Biochemist: The target is a GIY-YIG nuclease family protein from Nitrosocosmicus.

Target sequence: MAYKIILSSGKEIYLGLEKSVDRITIQNTLPLPPDIKIIYELSPNKSKFLNELKVHLMQMEVSTEIYPSFEKLESINLANFIYFDGFSRNKLIHEIHKLADATDLVFIMWKKFTESHLPSDGQKS

Starting nanobody, numbered sequentially along its chain: QVQLQESGGGLVQAGGSLRLSCAASGRTSDLNYMGWFRQAPGKEREFVATVELDYDILVYADFVKGRFTLSRDNAKNMVYLQMNSLKPEDTAVYYCGASDDGFILDPDSDTIYWGQGTQVTVSS

Structural biologist: All structures and binding effects here are computed predictions, not laboratory measurements.

Biochemist: Does the E52D variant weaken or strengthen association with the target?

Structural biologist: It is predicted to strengthen it. In the binder's CDR2, Glu52 forms a salt bridge with target Arg89 and touches Ile93. The shorter aspartate keeps only the bridge. Binder Tyr55 and Ile57 lose target His97 and Leu7, respectively, but binder Asn32 now hydrogen-bonds to Arg89, and Tyr33 and Asp54 settle against it. The shorter acid may let these neighbours close around the arginine. This variant becomes the parent.

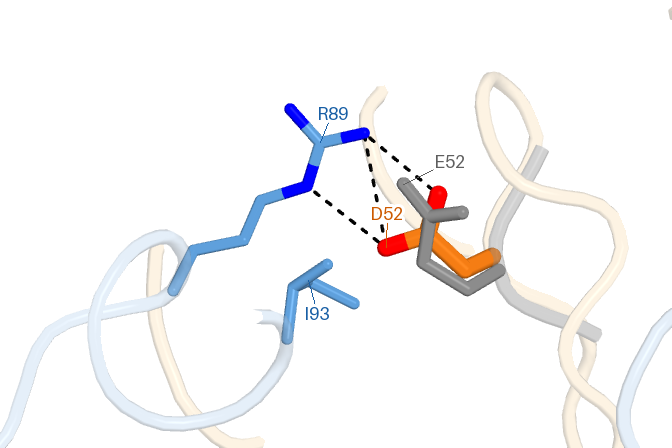
E52D beside target Arg89 and Ile93, with the old side chain gray, the new one orange and target residues blue. Dashes in these pictures mark polar contacts in a single prediction; the text goes by what most predictions agree on, which may be fewer bonds.

Biochemist: Where does D106G stand relative to that parent?

Structural biologist: Ahead, in predicted binding. Asp106 in CDR3 only grazes target Lys19, and glycine only grazes target Phe87. The gains are next door: binder Pro107 now rests on target Phe84 and Phe87, and binder Asp108 on Phe87. Glycine's flexibility probably lets the loop reach this aromatic patch. The parent now carries E52D/D106G.

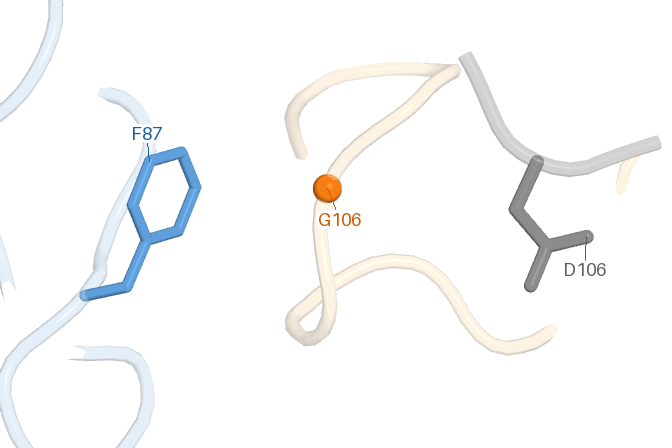
D106G near target Phe87, with the old binder laid onto the new pose.

Biochemist: Weaker or stronger with N32D?

Structural biologist: Neither, by prediction. Asn32 in CDR1 lies against target Arg89, and aspartate adds a salt bridge there. Binder Asp52 and Asp54 already pair with that arginine, so further charge may add little. The parent stays.

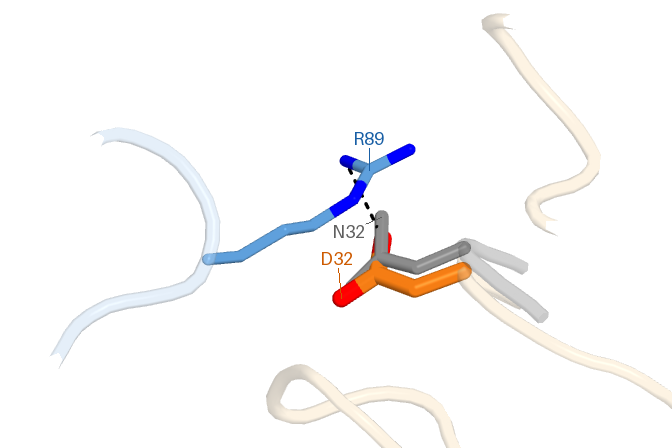
N32D beside target Arg89.

Biochemist: Does F103V damage binding?

Structural biologist: It does; predicted binding suffers badly. Phe103 in CDR3 sits against target Leu15, Phe87 and Leu92. Valine keeps Phe87 and touches Arg89 but misses both leucines, and binder Asp108 comes off Phe87. A small side chain apparently cannot span this hydrophobic patch.

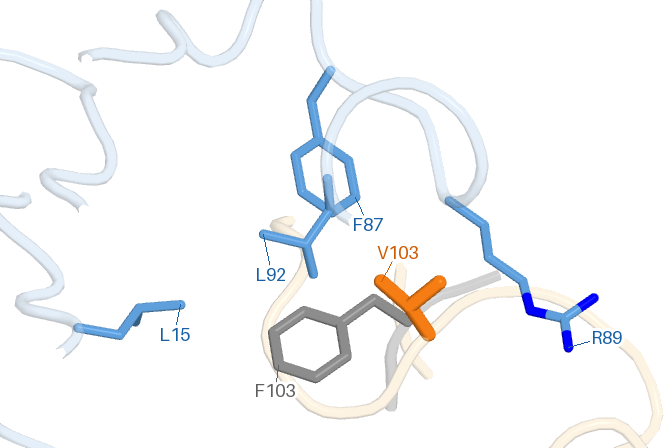
F103V among target Leu15, Phe87, Arg89 and Leu92.

Biochemist: With I57P, would the binder hold on more firmly?

Structural biologist: No, far less firmly in the model. Ile57 in CDR2 contacts the target's helical Ile93 and Ile96, while proline reaches only Ile93. Binder Leu58 also loses its packing against target Ile6. Proline offers less hydrophobic reach and may strain the backbone beside the target's strand.

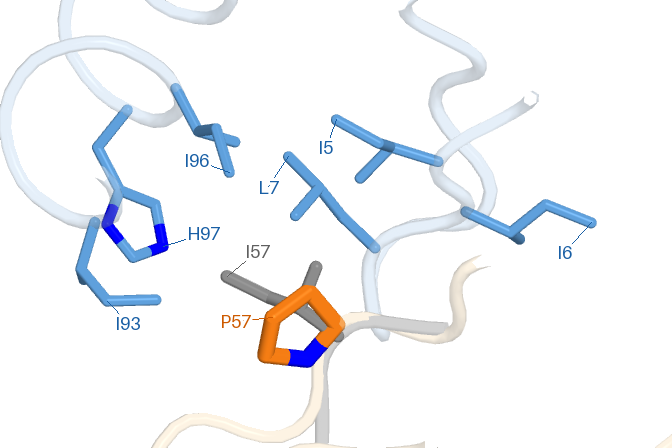
I57P with nearby target residues, including Ile6, Ile93 and Ile96.

Biochemist: Does Y33L undermine what the parent does well?

Structural biologist: Yes, predicted binding falls sharply. Tyr33 in CDR1 lies against target Arg89, whereas leucine finds no lasting contact. Binder Ile57, Phe103 and Pro107 lose some packing, and new contacts with target Ala2, Ile5 and Leu7 do not compensate. An aromatic ring likely suits arginine's flat, charged end better than leucine does.

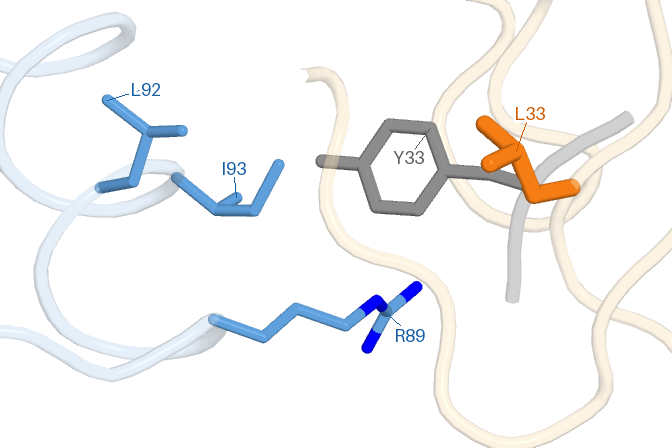
Y33L near target Arg89, Leu92 and Ile93.

Biochemist: Does P107A weaken or strengthen the association?

Structural biologist: It weakens it, according to the prediction. The binder's proline rests on target Phe84 and Phe87, but alanine has no stable partner. Binder Asp108 leaves Phe87 too, and Leu105 replaces Phe103 against target Leu15. Proline's ring plausibly both fits the aromatic patch and shapes CDR3.

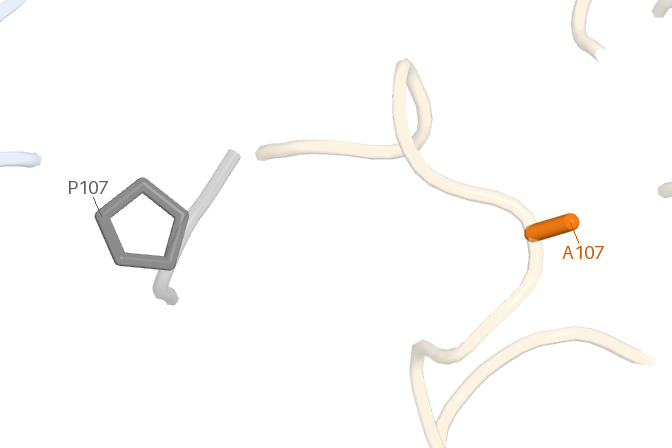
P107A, with the old binder laid onto the new pose and no target residue close enough to draw.

Biochemist: Where does D54R stand against the parent?

Structural biologist: Far behind in computed binding. Asp54 in CDR2 nestles against target Arg89 and forms a salt bridge with it. The new arginine hardly meets it, and packing on target Ile6, Leu15 and Ile96 is lost elsewhere. Replacing attraction with like-charge repulsion is the likely cause.

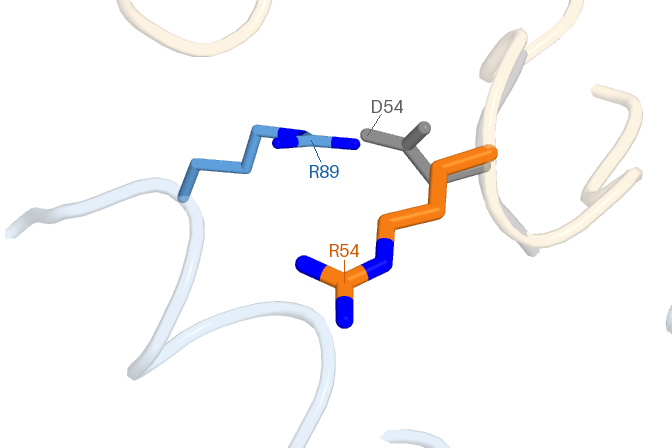
D54R beside target Arg89.

Biochemist: Weaker or stronger with L105S?

Structural biologist: Much weaker, as modelled. Leu105 in CDR3 leans on target Tyr3, and the small, polar serine makes no consistent contact. Binder Phe103 also loses target Leu15 and Phe87, suggesting that leucine's bulk helps seat the loop.

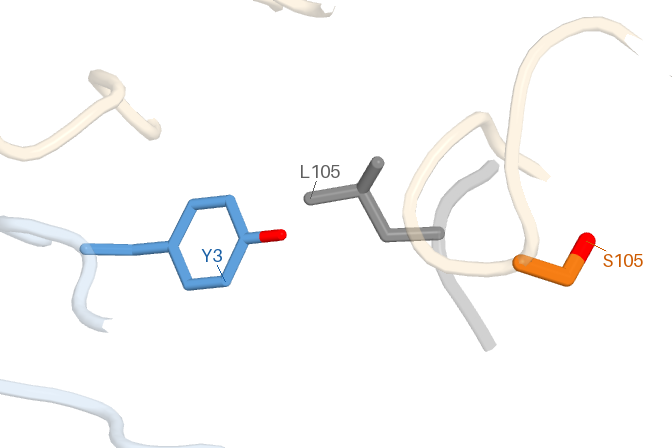
L105S near target Tyr3.

Biochemist: Does L58Q damage binding?

Structural biologist: It doesn't; predicted binding is stable. Leu58 in CDR2 meets target Ile6 through both packing and a backbone-to-backbone hydrogen bond. Glutamine gives up the packing but keeps the bond, which seems to be the part that matters. The parent is unchanged.

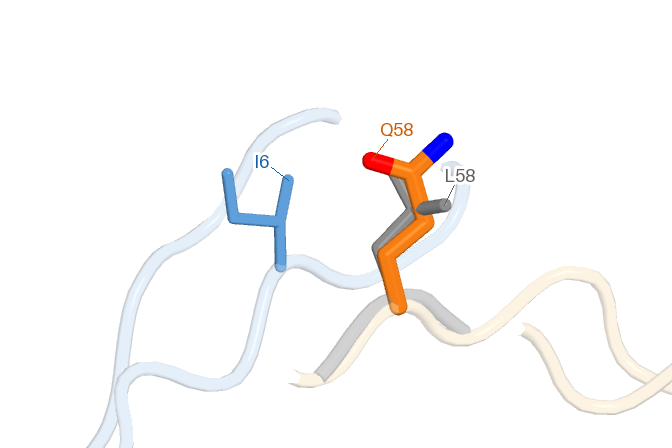
L58Q beside target Ile6.

Biochemist: Would the binder hold on more firmly with P107T?

Structural biologist: No, its predicted hold is much looser. Like alanine, threonine loses proline's contacts with target Phe84 and Phe87, and binder Asp108 again leaves Phe87. A hydroxyl may be unwelcome by these rings, though the contacts don't explain why threonine fares worse than alanine.

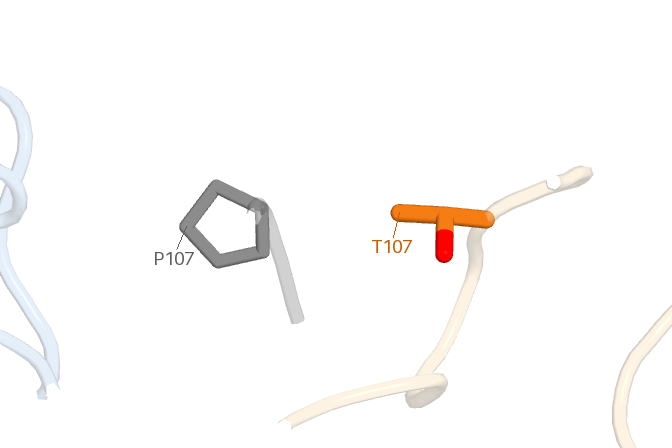
P107T, with the old binder laid onto the new pose and no target residue near enough to show.

Biochemist: Does D52T undermine the parent's strengths?

Structural biologist: Yes, severely in the prediction. Neutral threonine cannot keep aspartate's salt bridge and only brushes target Arg89. Binder Tyr33 loses that arginine too, although Phe103 picks it up while leaving target Leu15. Taken with the glutamate result, this suggests the position needs negative charge, preferably on a short side chain.

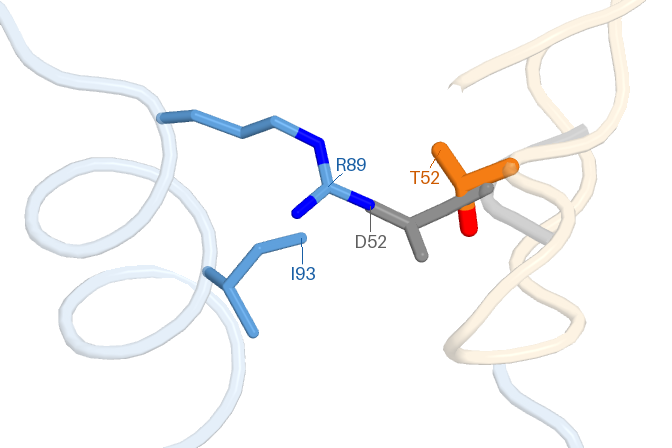
D52T near target Arg89 and Ile93.

Biochemist: Does Y55R weaken or strengthen the association?

Structural biologist: It is expected to weaken it greatly. Tyr55 in CDR2 covers target Arg89 and Ile93, while arginine retains only Ile93. Contacts with target Ile6, Phe87 and Ile96 also slip elsewhere. Losing the ring and adding positive charge near Arg89 could both contribute.

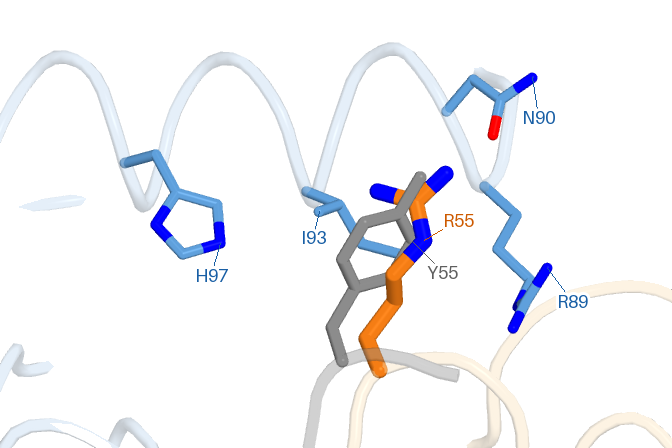
Y55R near target Arg89, Asn90, Ile93 and His97.

Biochemist: Where does F103L stand relative to the parent?

Structural biologist: Far behind, in predicted binding. Leucine keeps target Leu92 but loses phenylalanine's contacts with Leu15 and Phe87, and binder Asp108 leaves Phe87. Since valine also falls short, hydrophobicity alone seems insufficient; the broad ring is probably what spans the patch.

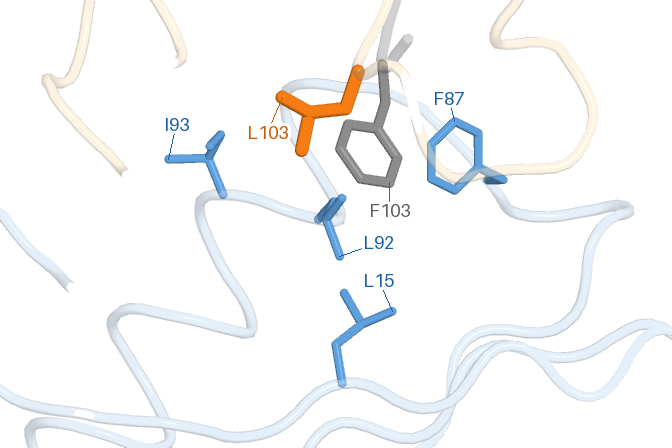
F103L among target Leu15, Phe87, Leu92 and Ile93.

Biochemist: Weaker or stronger with P107V?

Structural biologist: Weaker, by prediction. Valine keeps target Phe84 and reaches Leu17, but loses Phe87, as does binder Asp108. Alanine, threonine and valine all share that loss, which points to proline's shape as what positions the loop on Phe87.

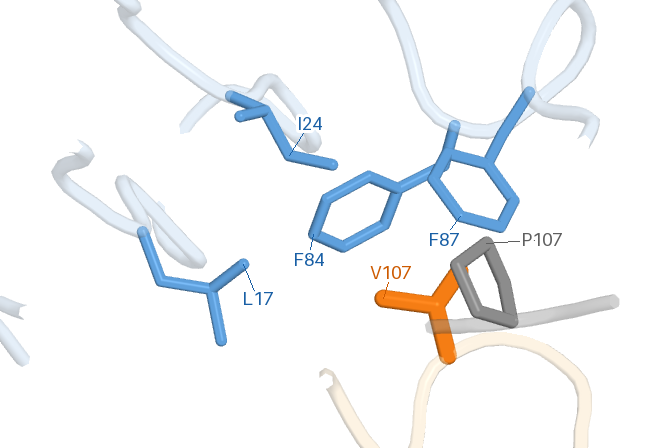
P107V among target Leu17, Ile24, Phe84 and Phe87.

Biochemist: Does L105A damage binding?

Structural biologist: It does; computed binding drops steeply. Alanine still touches target Tyr3, as leucine does, while binder Ile57 gains target Leu7 and Tyr33 loses target Arg89. These contacts don't fully explain the drop, but alanine and serine together suggest that the position needs hydrophobic bulk.

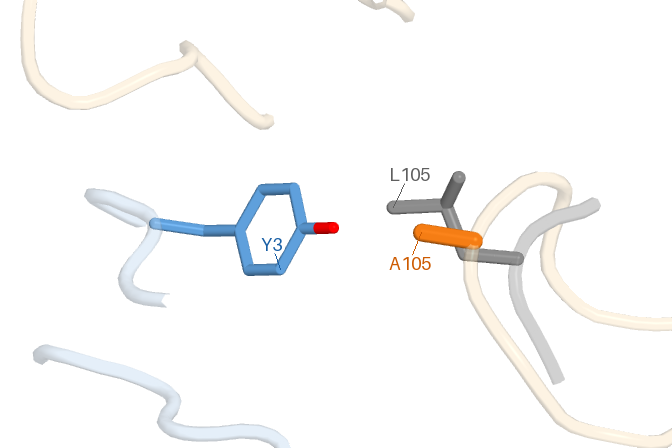
L105A beside target Tyr3.

Biochemist: Would the binder hold on more firmly with L58D?

Structural biologist: No, about as firmly as before in the model. Like glutamine, aspartate loses leucine's packing on target Ile6 but preserves the backbone hydrogen bond. Even a charge is tolerated, consistent with a contact that relies on the main chain. The parent stays.

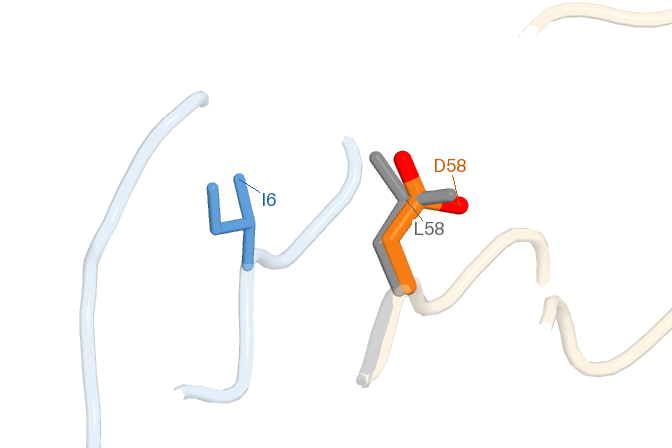
L58D beside target Ile6.

Biochemist: Which design is best overall?

Structural biologist: The E52D/D106G variant, predicted to bind far better than the starting nanobody, with a confidently modelled interface.

Its sequence: QVQLQESGGGLVQAGGSLRLSCAASGRTSDLNYMGWFRQAPGKEREFVATVDLDYDILVYADFVKGRFTLSRDNAKNMVYLQMNSLKPEDTAVYYCGASDDGFILGPDSDTIYWGQGTQVTVSS

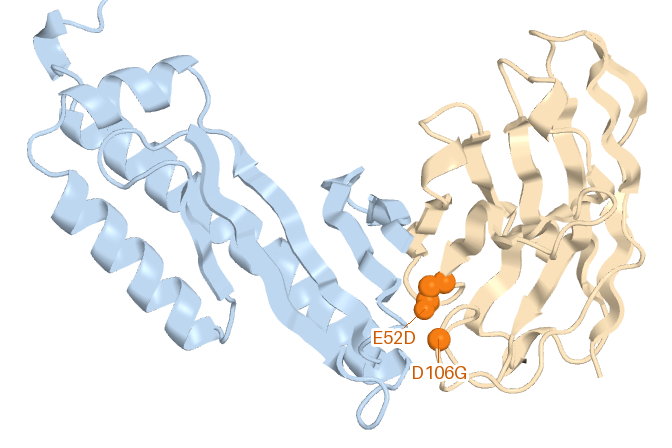
The whole final complex, target pale blue and binder pale orange, with side chains that differ from the start as orange spheres.

Biochemist: What does this target want from a binder?

Structural biologist: The predictions favor surrounding target Arg89 with acids and aromatic rings: binder Asp52, Asp54, Tyr33 and Tyr55. Another acid at binder position 32 brings no clear gain.

On the target's hydrophobic surface, they favor binder Phe103 across Leu15, Phe87 and Leu92, a bulky Leu105 against Tyr3, and Ile57 against Ile93 and Ile96. In CDR3, flexible Gly106 followed by rigid Pro107 appears to bring the loop onto target Phe84 and Phe87.

Along the target's strand, binder Leu58 and framework Tyr60 make backbone hydrogen bonds with Ile6 and Lys4, and position 58 tolerates glutamine or aspartate.

The predictions argue against positive charge near target Arg89, removing the acids or rings around it, shrinking binder Phe103 or Leu105, replacing Pro107, or putting proline at position 57.